The binder in this study covers a patch of a mycobacterial DUF732 domain-containing protein where two loops lie beside helices. The patch mixes hydrophobic side chains with acidic ones and exposed backbone. The binder is a nanobody that makes most of its contacts through its third complementarity-determining loop, CDR3.

Target sequence: MSTAGVLSAPLAEADQADDAFIATLEQHGLIVTDTSAFIAMGRAACGRLDKGQTPVAAALSVARDSDLSPHEAGYFIASSINSYCPQHKNLLPRH

Starting nanobody: QVQLVESGGGLVQPGGSLRLSCAASGFTFSDYSMGWFRQDPGKEREFVAALFWSDGSTAYADSVKGRFTISRDNAKNTLYLQMNNPKPEDTAVYYCARLQGDSKLLLYSSIDYWGQGTQVTVSS

Predicted complex (target, then binder):
């Protein structure tokens, strides 16, 4: 397998992950008022999970700082995990 | 009864300018965040700009940043969209909307009233 292909692929996959994240939020009825801010928030959520914050705690923080209910903020966190840190999918509730 | 009435649409040439107005009545205008949305035929409405009531901050879709400006005149109960340097891609029906929220994390379900829309057409 070529290492040159690997170096190019990470950049293309990062762009695709951001596009998929935004599309997922739009599909669930979120108004994308600031694309770069939403991407930064989603990626930052993964950073906090990497350091041990629970998805529930992250969702409550989002709900506290917005007009989203805790349930809808939980969807934002779940979307962040699916798009940016799938290694944390086992932390999400089933259903 | 809450009413939102858009005006100021029409034909504009690329590189020109156009200002849309939204006359609001039936509520305390200064207590609500407001937004502009637009719709191409056969597509869902898309966000253009919002103005948040508590701190006066604004948000813009990436496609219009630096070209469009949202503002309000609370004495006239009127929301504005200044469209500078319009492009053919900006051709749409533009809608004024009242938002129940005051943060950038908003749902389309938080829009409780829409105007009737005004057509903007950007020619070649």
């Amino acid at each position: 397998m070529s290492t040159a292909g690997v170096l190019s692929a990470p950049l293309a996959e990062a762009d695709q992950a951001d596009d998929a994240f935004i599309a997922t939020l739009e599909q669930h009825g979120l108004i994308v008022t600031d694309t770069s801010a939403f991407i930064a928030m989603g990626r930052a959520a993964c950073g906090r999970l990497d350091k041990g914050q629970t998805p529930v705690a992250a969702a409550l923080s989002v709900a506290r700082d917005s007009d989203l209910s805790p349930h809808e903020a939980g969807y934002f966190i779940a979307s962040s995990i699916n798009s940016y840190c799938p290694q944390h999918k086992n932390l999400l509730p089933r259903h | 009864q809450v009413q939102l009435v858009e005006s100021g649409g029409g034909l504009v040439q690329p590189g020109g300018s156009l200002r849309l107005s939204c006359a609001a009545s039936g509520f305390t205008f200064s207590d609500y965040s407001m937004g502009w949305f637009r719709q191409d035929p056969g597509k869902e409405r898309e966000f253009v700009a919002a103005l948040f009531w508590s701190d006066g901050s604004t948000a813009y879709a990436d496609s219009v940043k630096g070209r469009f400006t949202i503002s309000r005149d609370n004495a006239k109960n009127t929301l504005y969209l200044q469209m500078n340097n319009p492009k053919p891609e900006d051709t749409a029906v533009y809608y004024c909307a009242r938002l129940q929220g005051d943060s950038k994390l908003l749902l389309y379900s938080s829009i409780d009233y829409w105007g009737q829309g005004t057509q903007v057409t950007v020619s070649s």

All structures and outcomes here are computational predictions, not laboratory measurements. Numbering runs sequentially along each chain and follows no antibody scheme. Every edit is to the nanobody, and each design is compared with the parent sequence, the best found up to that point.

## Design 1: L105M

Leu105 of CDR3 sits in a pocket formed by the target's Phe38, Met41, Ser66, Leu68 and Phe76. With methionine there, predicted affinity is lower. The longer side chain also reaches target Val62, but the binder's Ser103 loses a hydrogen bond to target Asp67, so the extra reach may strain the loop in this setting.

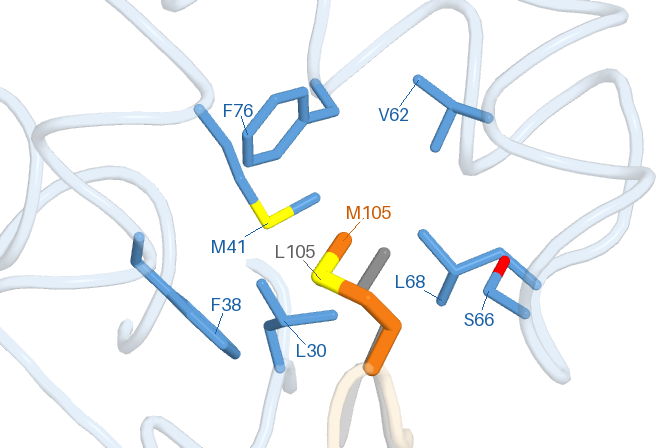
L105M near Phe38, Met41, Val62 and Phe76, with the old side chain gray, the new one orange and target residues blue. These views use one predicted model apiece and draw its polar contacts as dashes; the text goes by what most predictions agree on, which may be fewer bonds.

## Design 2: A59S/K104H/L107A

Ala59, in CDR2, rests on target Thr33. Lys104 forms a salt bridge with target Asp34, and Leu107 lies against the target's Leu30, Leu68 and Glu72. Together the edits are expected to hurt. Ser59 keeps its contact, but the salt bridge disappears, Ala107 touches only Glu72, and Ser103 loses hydrogen bonds to target Asp67. A new bond from Ser109 to Glu72 apparently cannot compensate.

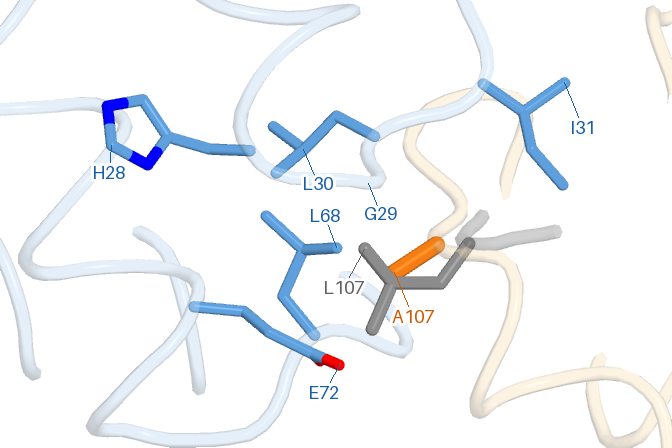
L107A beside the target's Leu30, Leu68 and Glu72.

## Design 3: L106T

Leu106 lies against target Ile31, and their backbones share a hydrogen bond. Predicted affinity decreases sharply, and the binder has no reliable placement. Threonine is smaller, more polar and branched next to the backbone, any of which could disturb this pairing.

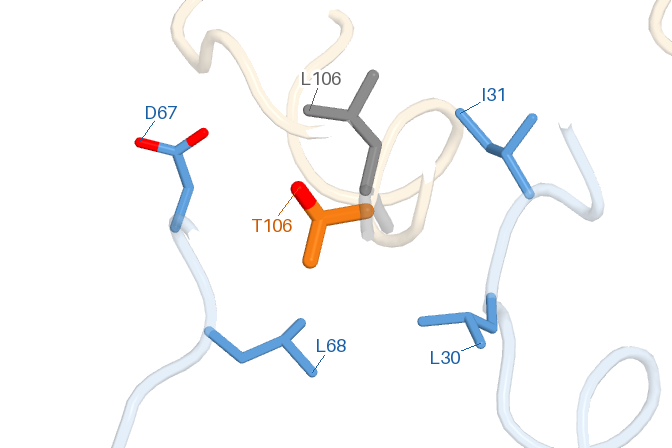
L106T overlaid on the parent pose, near target Ile31.

## Design 4: A59Y/S103R/Y108Q

Ala59 touches target Thr33, and Ser103 hydrogen-bonds to target Asp67. Tyr108 covers target residues Gly29 to Ile31 and bonds to the Gly29 backbone. Predicted affinity is far lower, with no dependable model of the complex. Crowding at 59 or loss of the aromatic ring could be responsible, but the edits cannot be separated.

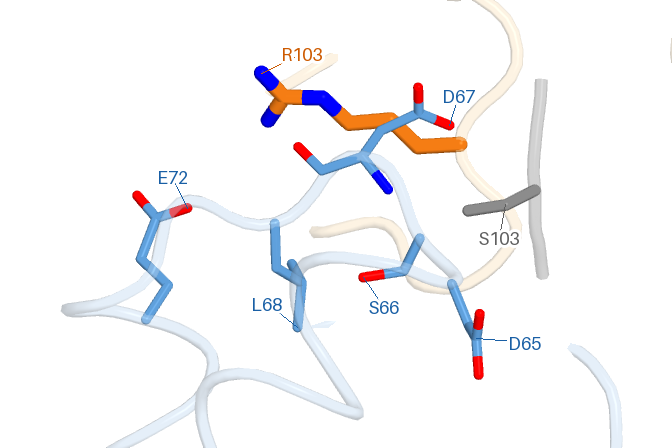
S103R overlaid on the parent pose, near the target's Ser66 and Asp67.

## Design 5: S103K/L107S/S110N

Ser103 contacts the target's Ser66 and Asp67, Leu107 touches its Leu30, Leu68 and Glu72, and Ser110 has no consistent partner. Predicted affinity increases greatly, and this becomes the parent sequence.

Lys103 lies along Ser66 and Asp67, Ser107 and Ser109 hydrogen-bond to Glu72, and both Asn110 and the Leu105 backbone bond to the Asp67 backbone. This polar network probably suits the acidic surface well enough to outweigh the loss of Lys104's salt bridge and the closer approach of the binder's Asp102 to Asp67. No single edit can take the credit.

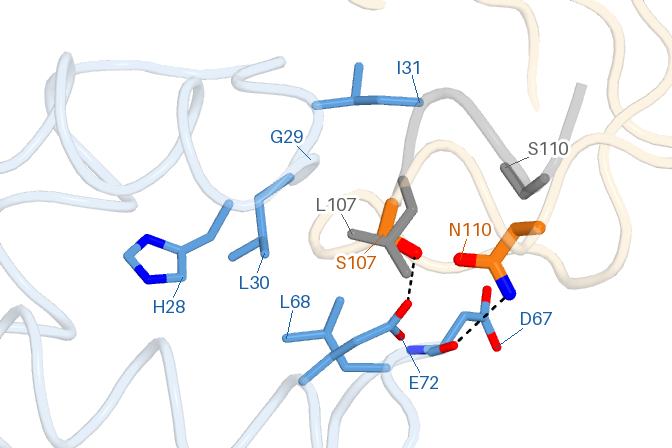
L107S and S110N near the target's Asp67, Leu68 and Glu72.

## Design 6: L105F/S109K/N110F

Leu105 occupies the pocket, while Ser109 and Asn110 bond to the target's Glu72 and Asp67, respectively. The combination is expected to hurt badly, and no convincing complex emerges. Replacing two small hydrogen-bonding residues may dismantle the polar network, whatever phenylalanine does in the pocket.

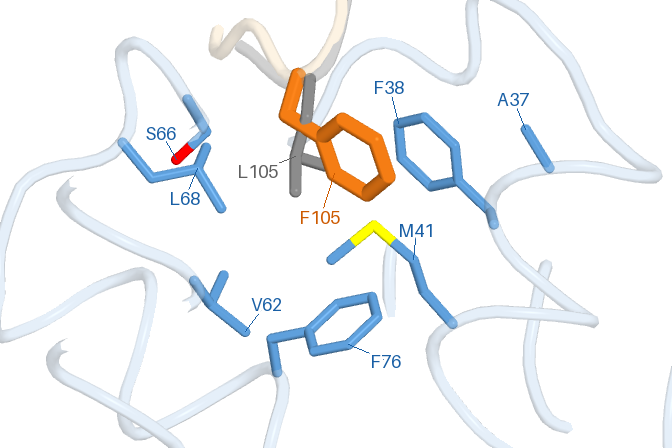
L105F among the target's Phe38, Met41, Leu68 and Phe76.

## Design 7: K103G/L105I/S107L

Lys103 lies along target Asp67, Leu105 fills the pocket, and Ser107 bonds to target Glu72. Predicted affinity falls steeply, leaving the binding pose uncertain. Glycine may loosen the loop, isoleucine changes the shape offered to the pocket, and leucine lacks serine's hydroxyl; their individual costs are unknown.

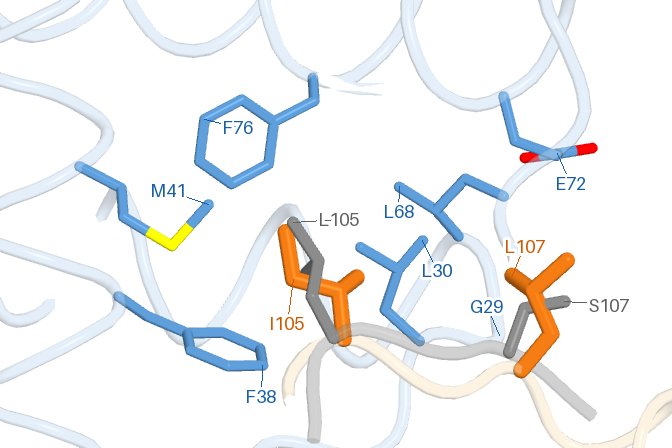
L105I and S107L near the target's Phe38, Leu68, Glu72 and Phe76.

## Design 8: G101K/L105A

Gly101 only grazes target Asp67, whereas Leu105 sits against the target's Phe38, Leu68 and Phe76. Here predicted affinity is much lower, and the binder finds no trustworthy pose. Alanine would leave the pocket largely empty, although the lysine could be harmful by itself.

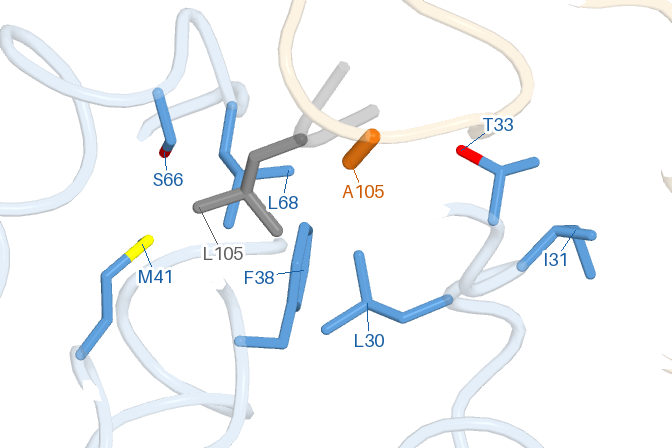
L105A facing the target's Phe38, Met41 and Leu68.

## Design 9: L106M

Leu106 meets target Ile31 through both side chain and backbone. Methionine is expected to help, and the edit is carried forward. The contacts stay the same and so do not explain the gain; a flexible, unbranched chain may simply settle better against Ile31.

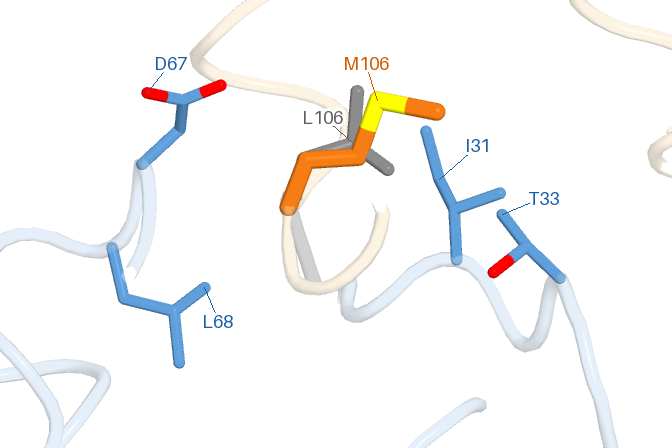
L106M beside the target's Ile31, Thr33 and Asp67.

## Design 10: M106I/S107G

Met106 rests on target Ile31, and Ser107 bonds to target Glu72. A large decrease in predicted affinity follows. Ile106 keeps the backbone pairing and adds contacts with the target's Thr33 and Asp67, but Gly107 merely brushes the surface. The lost hydroxyl may matter, as may the branching near the backbone that isoleucine shares with threonine.

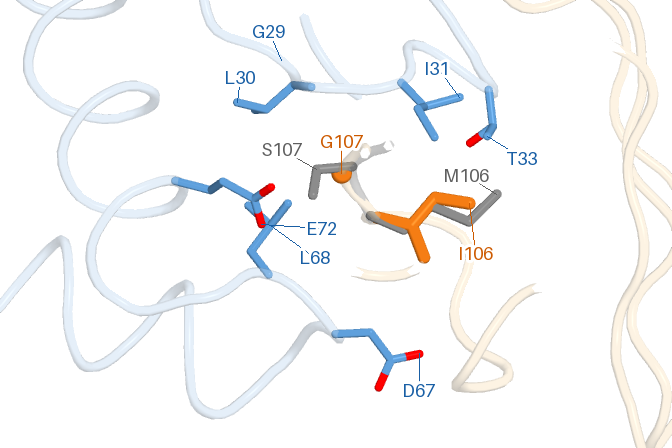
M106I and S107G near the target's Ile31, Thr33, Asp67 and Glu72.

## Design 11: G101K

Gly101 has only a glancing contact with target Asp67. Even alone, lysine makes predicted affinity far lower, and the complex cannot be modelled reliably. Despite the acid nearby, the loop may need glycine's small size or backbone freedom more than a positive charge.

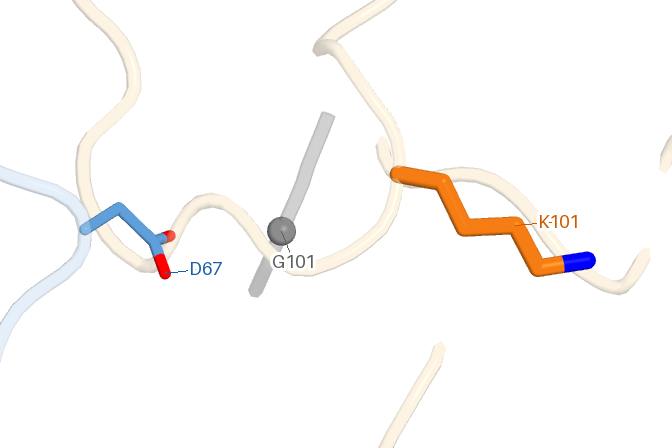
G101K overlaid on the parent pose, near target Asp67.

## Design 12: G101L/D102N

Gly101 skims target Asp67, and Asp102 bonds to it through the backbone while bringing a like charge close. The pair is expected to hurt severely, with no well-defined pose. Any relief from removing the charge may be overwhelmed by the side chain added at 101.

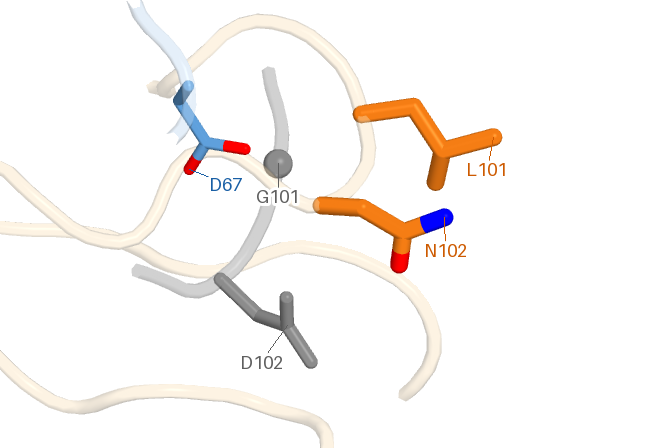
G101L and D102N overlaid on the parent pose, near target Asp67.

## Design 13: G101H

Gly101, at the fringe of target Asp67, now becomes histidine. Predicted affinity decreases greatly. His101 finds no lasting partner, and both Asp102 and Lys103 lose their backbone bonds to Asp67. This suggests that glycine shapes the loop so that its neighbours can reach the target.

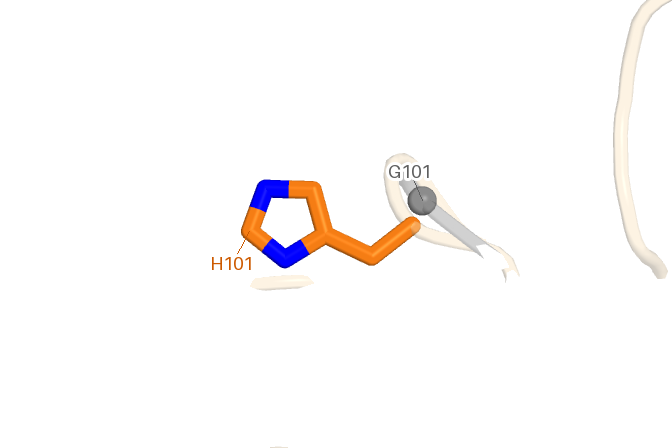
G101H with the parent overlaid on the new pose, and no target residue close enough to draw.

## Design 14: D102E/S107T/Y108G

Asp102 bonds to target Asp67, Ser107 bonds to target Glu72, and Tyr108 lies over the target's Gly29 and Ile31. Predicted affinity is much lower, and the binder's position is unresolved. Removing the tyrosine ring is the most drastic change and a plausible cause, though it is not tested alone.

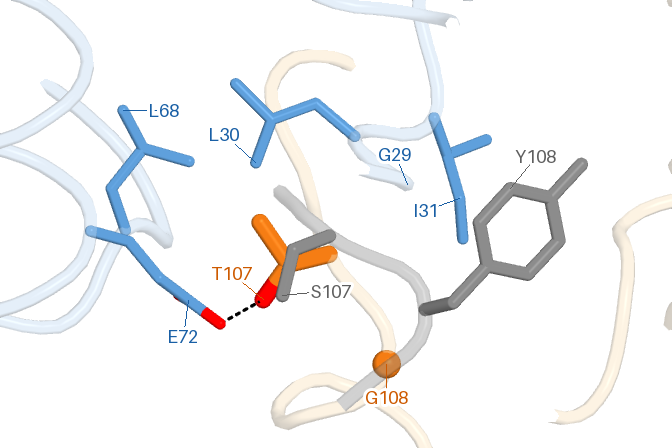
S107T and Y108G near the target's Gly29, Ile31 and Glu72.

## Design 15: L99I/L105M

Leu99, early in CDR3, makes no regular target contact, while Leu105 fills the pocket and bonds to the target's Asp67 backbone. Predicted affinity is higher, making this the parent sequence. Neither position changes partners, so the contacts offer no explanation. Since L105M alone was unfavorable in design 1, either Ile99 or the intervening edits probably make the difference.

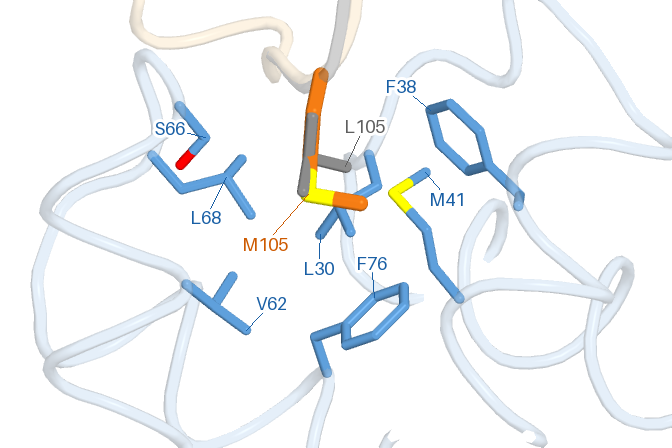
L105M among the target's Phe38, Met41, Leu68 and Phe76.

## Design 16: D102E/S107E

Asp102 sits close to target Asp67, and Ser107 bonds to target Glu72. These edits are expected to hurt considerably. Glu102 keeps its backbone bond, and Glu107 gains one to the target's Ser69 backbone. However, Glu107 presses a negative charge against Glu72, and Ser109 loses its bond there, making repulsion a likely cause.

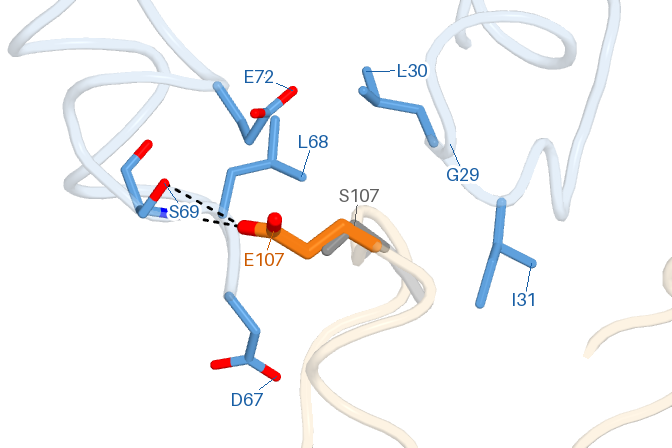
S107E near the target's Ser69 and Glu72.

## Design 17: M105Y/S107A

Met105 occupies the pocket, and Ser107 bonds to target Glu72. Predicted affinity is essentially unchanged, so the parent sequence stays. Tyr105 trades the target's Leu68 and Phe76 for Ala37, and Ala107 touches Glu72 without a hydrogen bond. Lys104 regains its salt bridge to target Asp34, and with other added contacts this may offset the losses.

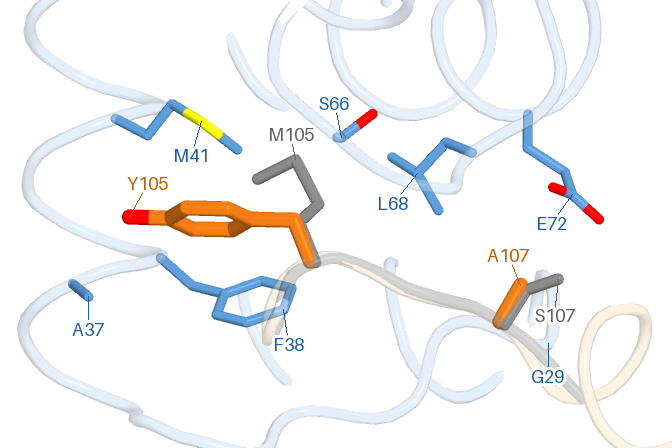
M105Y and S107A near the target's Ala37, Phe38, Met41 and Glu72.

## What the target favors

The best design overall is design 15, which carries L99I/S103K/L105M/L106M/L107S/S110N and has far higher predicted affinity than the starting nanobody.

Final nanobody: QVQLVESGGGLVQPGGSLRLSCAASGFTFSDYSMGWFRQDPGKEREFVAALFWSDGSTAYADSVKGRFTISRDNAKNTLYLQMNNPKPEDTAVYYCARIQGDKKMMSYSNIDYWGQGTQVTVSS

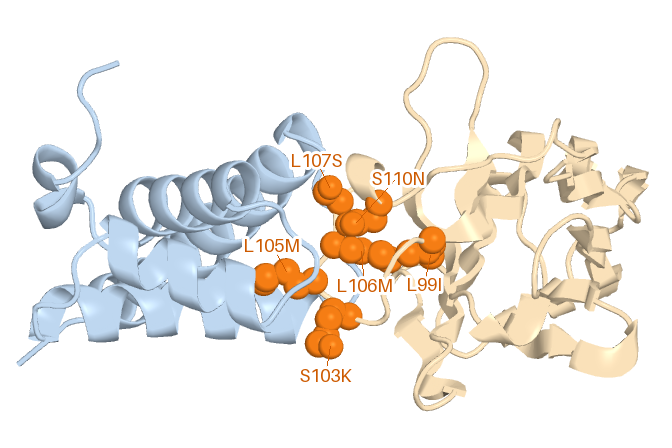
The final complex, with the target pale blue, the binder pale orange and side chains that differ from the start as orange spheres.

The predictions favor a CDR3 with a hydrophobic centre and polar flanks. Position 105 needs a sizeable side chain for the pocket around the target's Phe38 and Met41: leucine or methionine, depending on context, with tyrosine tolerated alongside Ala107. Methionine is preferred at 106 against target Ile31, and Tyr108 pairs with the target's Gly29 backbone. The binder's Phe37, Phe47, Ala59 and Asp62 support the loop by contacting the target's Ile31, Thr33 and Thr35.

Around the target's Asp67 and Glu72, the models favor Lys103, Ser107, Ser109 and Asn110 as a group, with backbone bonds to Asp67 from positions 102, 103 and 105. They disfavor replacing Gly101 and putting threonine at 106. On the weaker evidence of combined edits, they also argue against isoleucine at 106, an acid at 107 and the loss of Tyr108.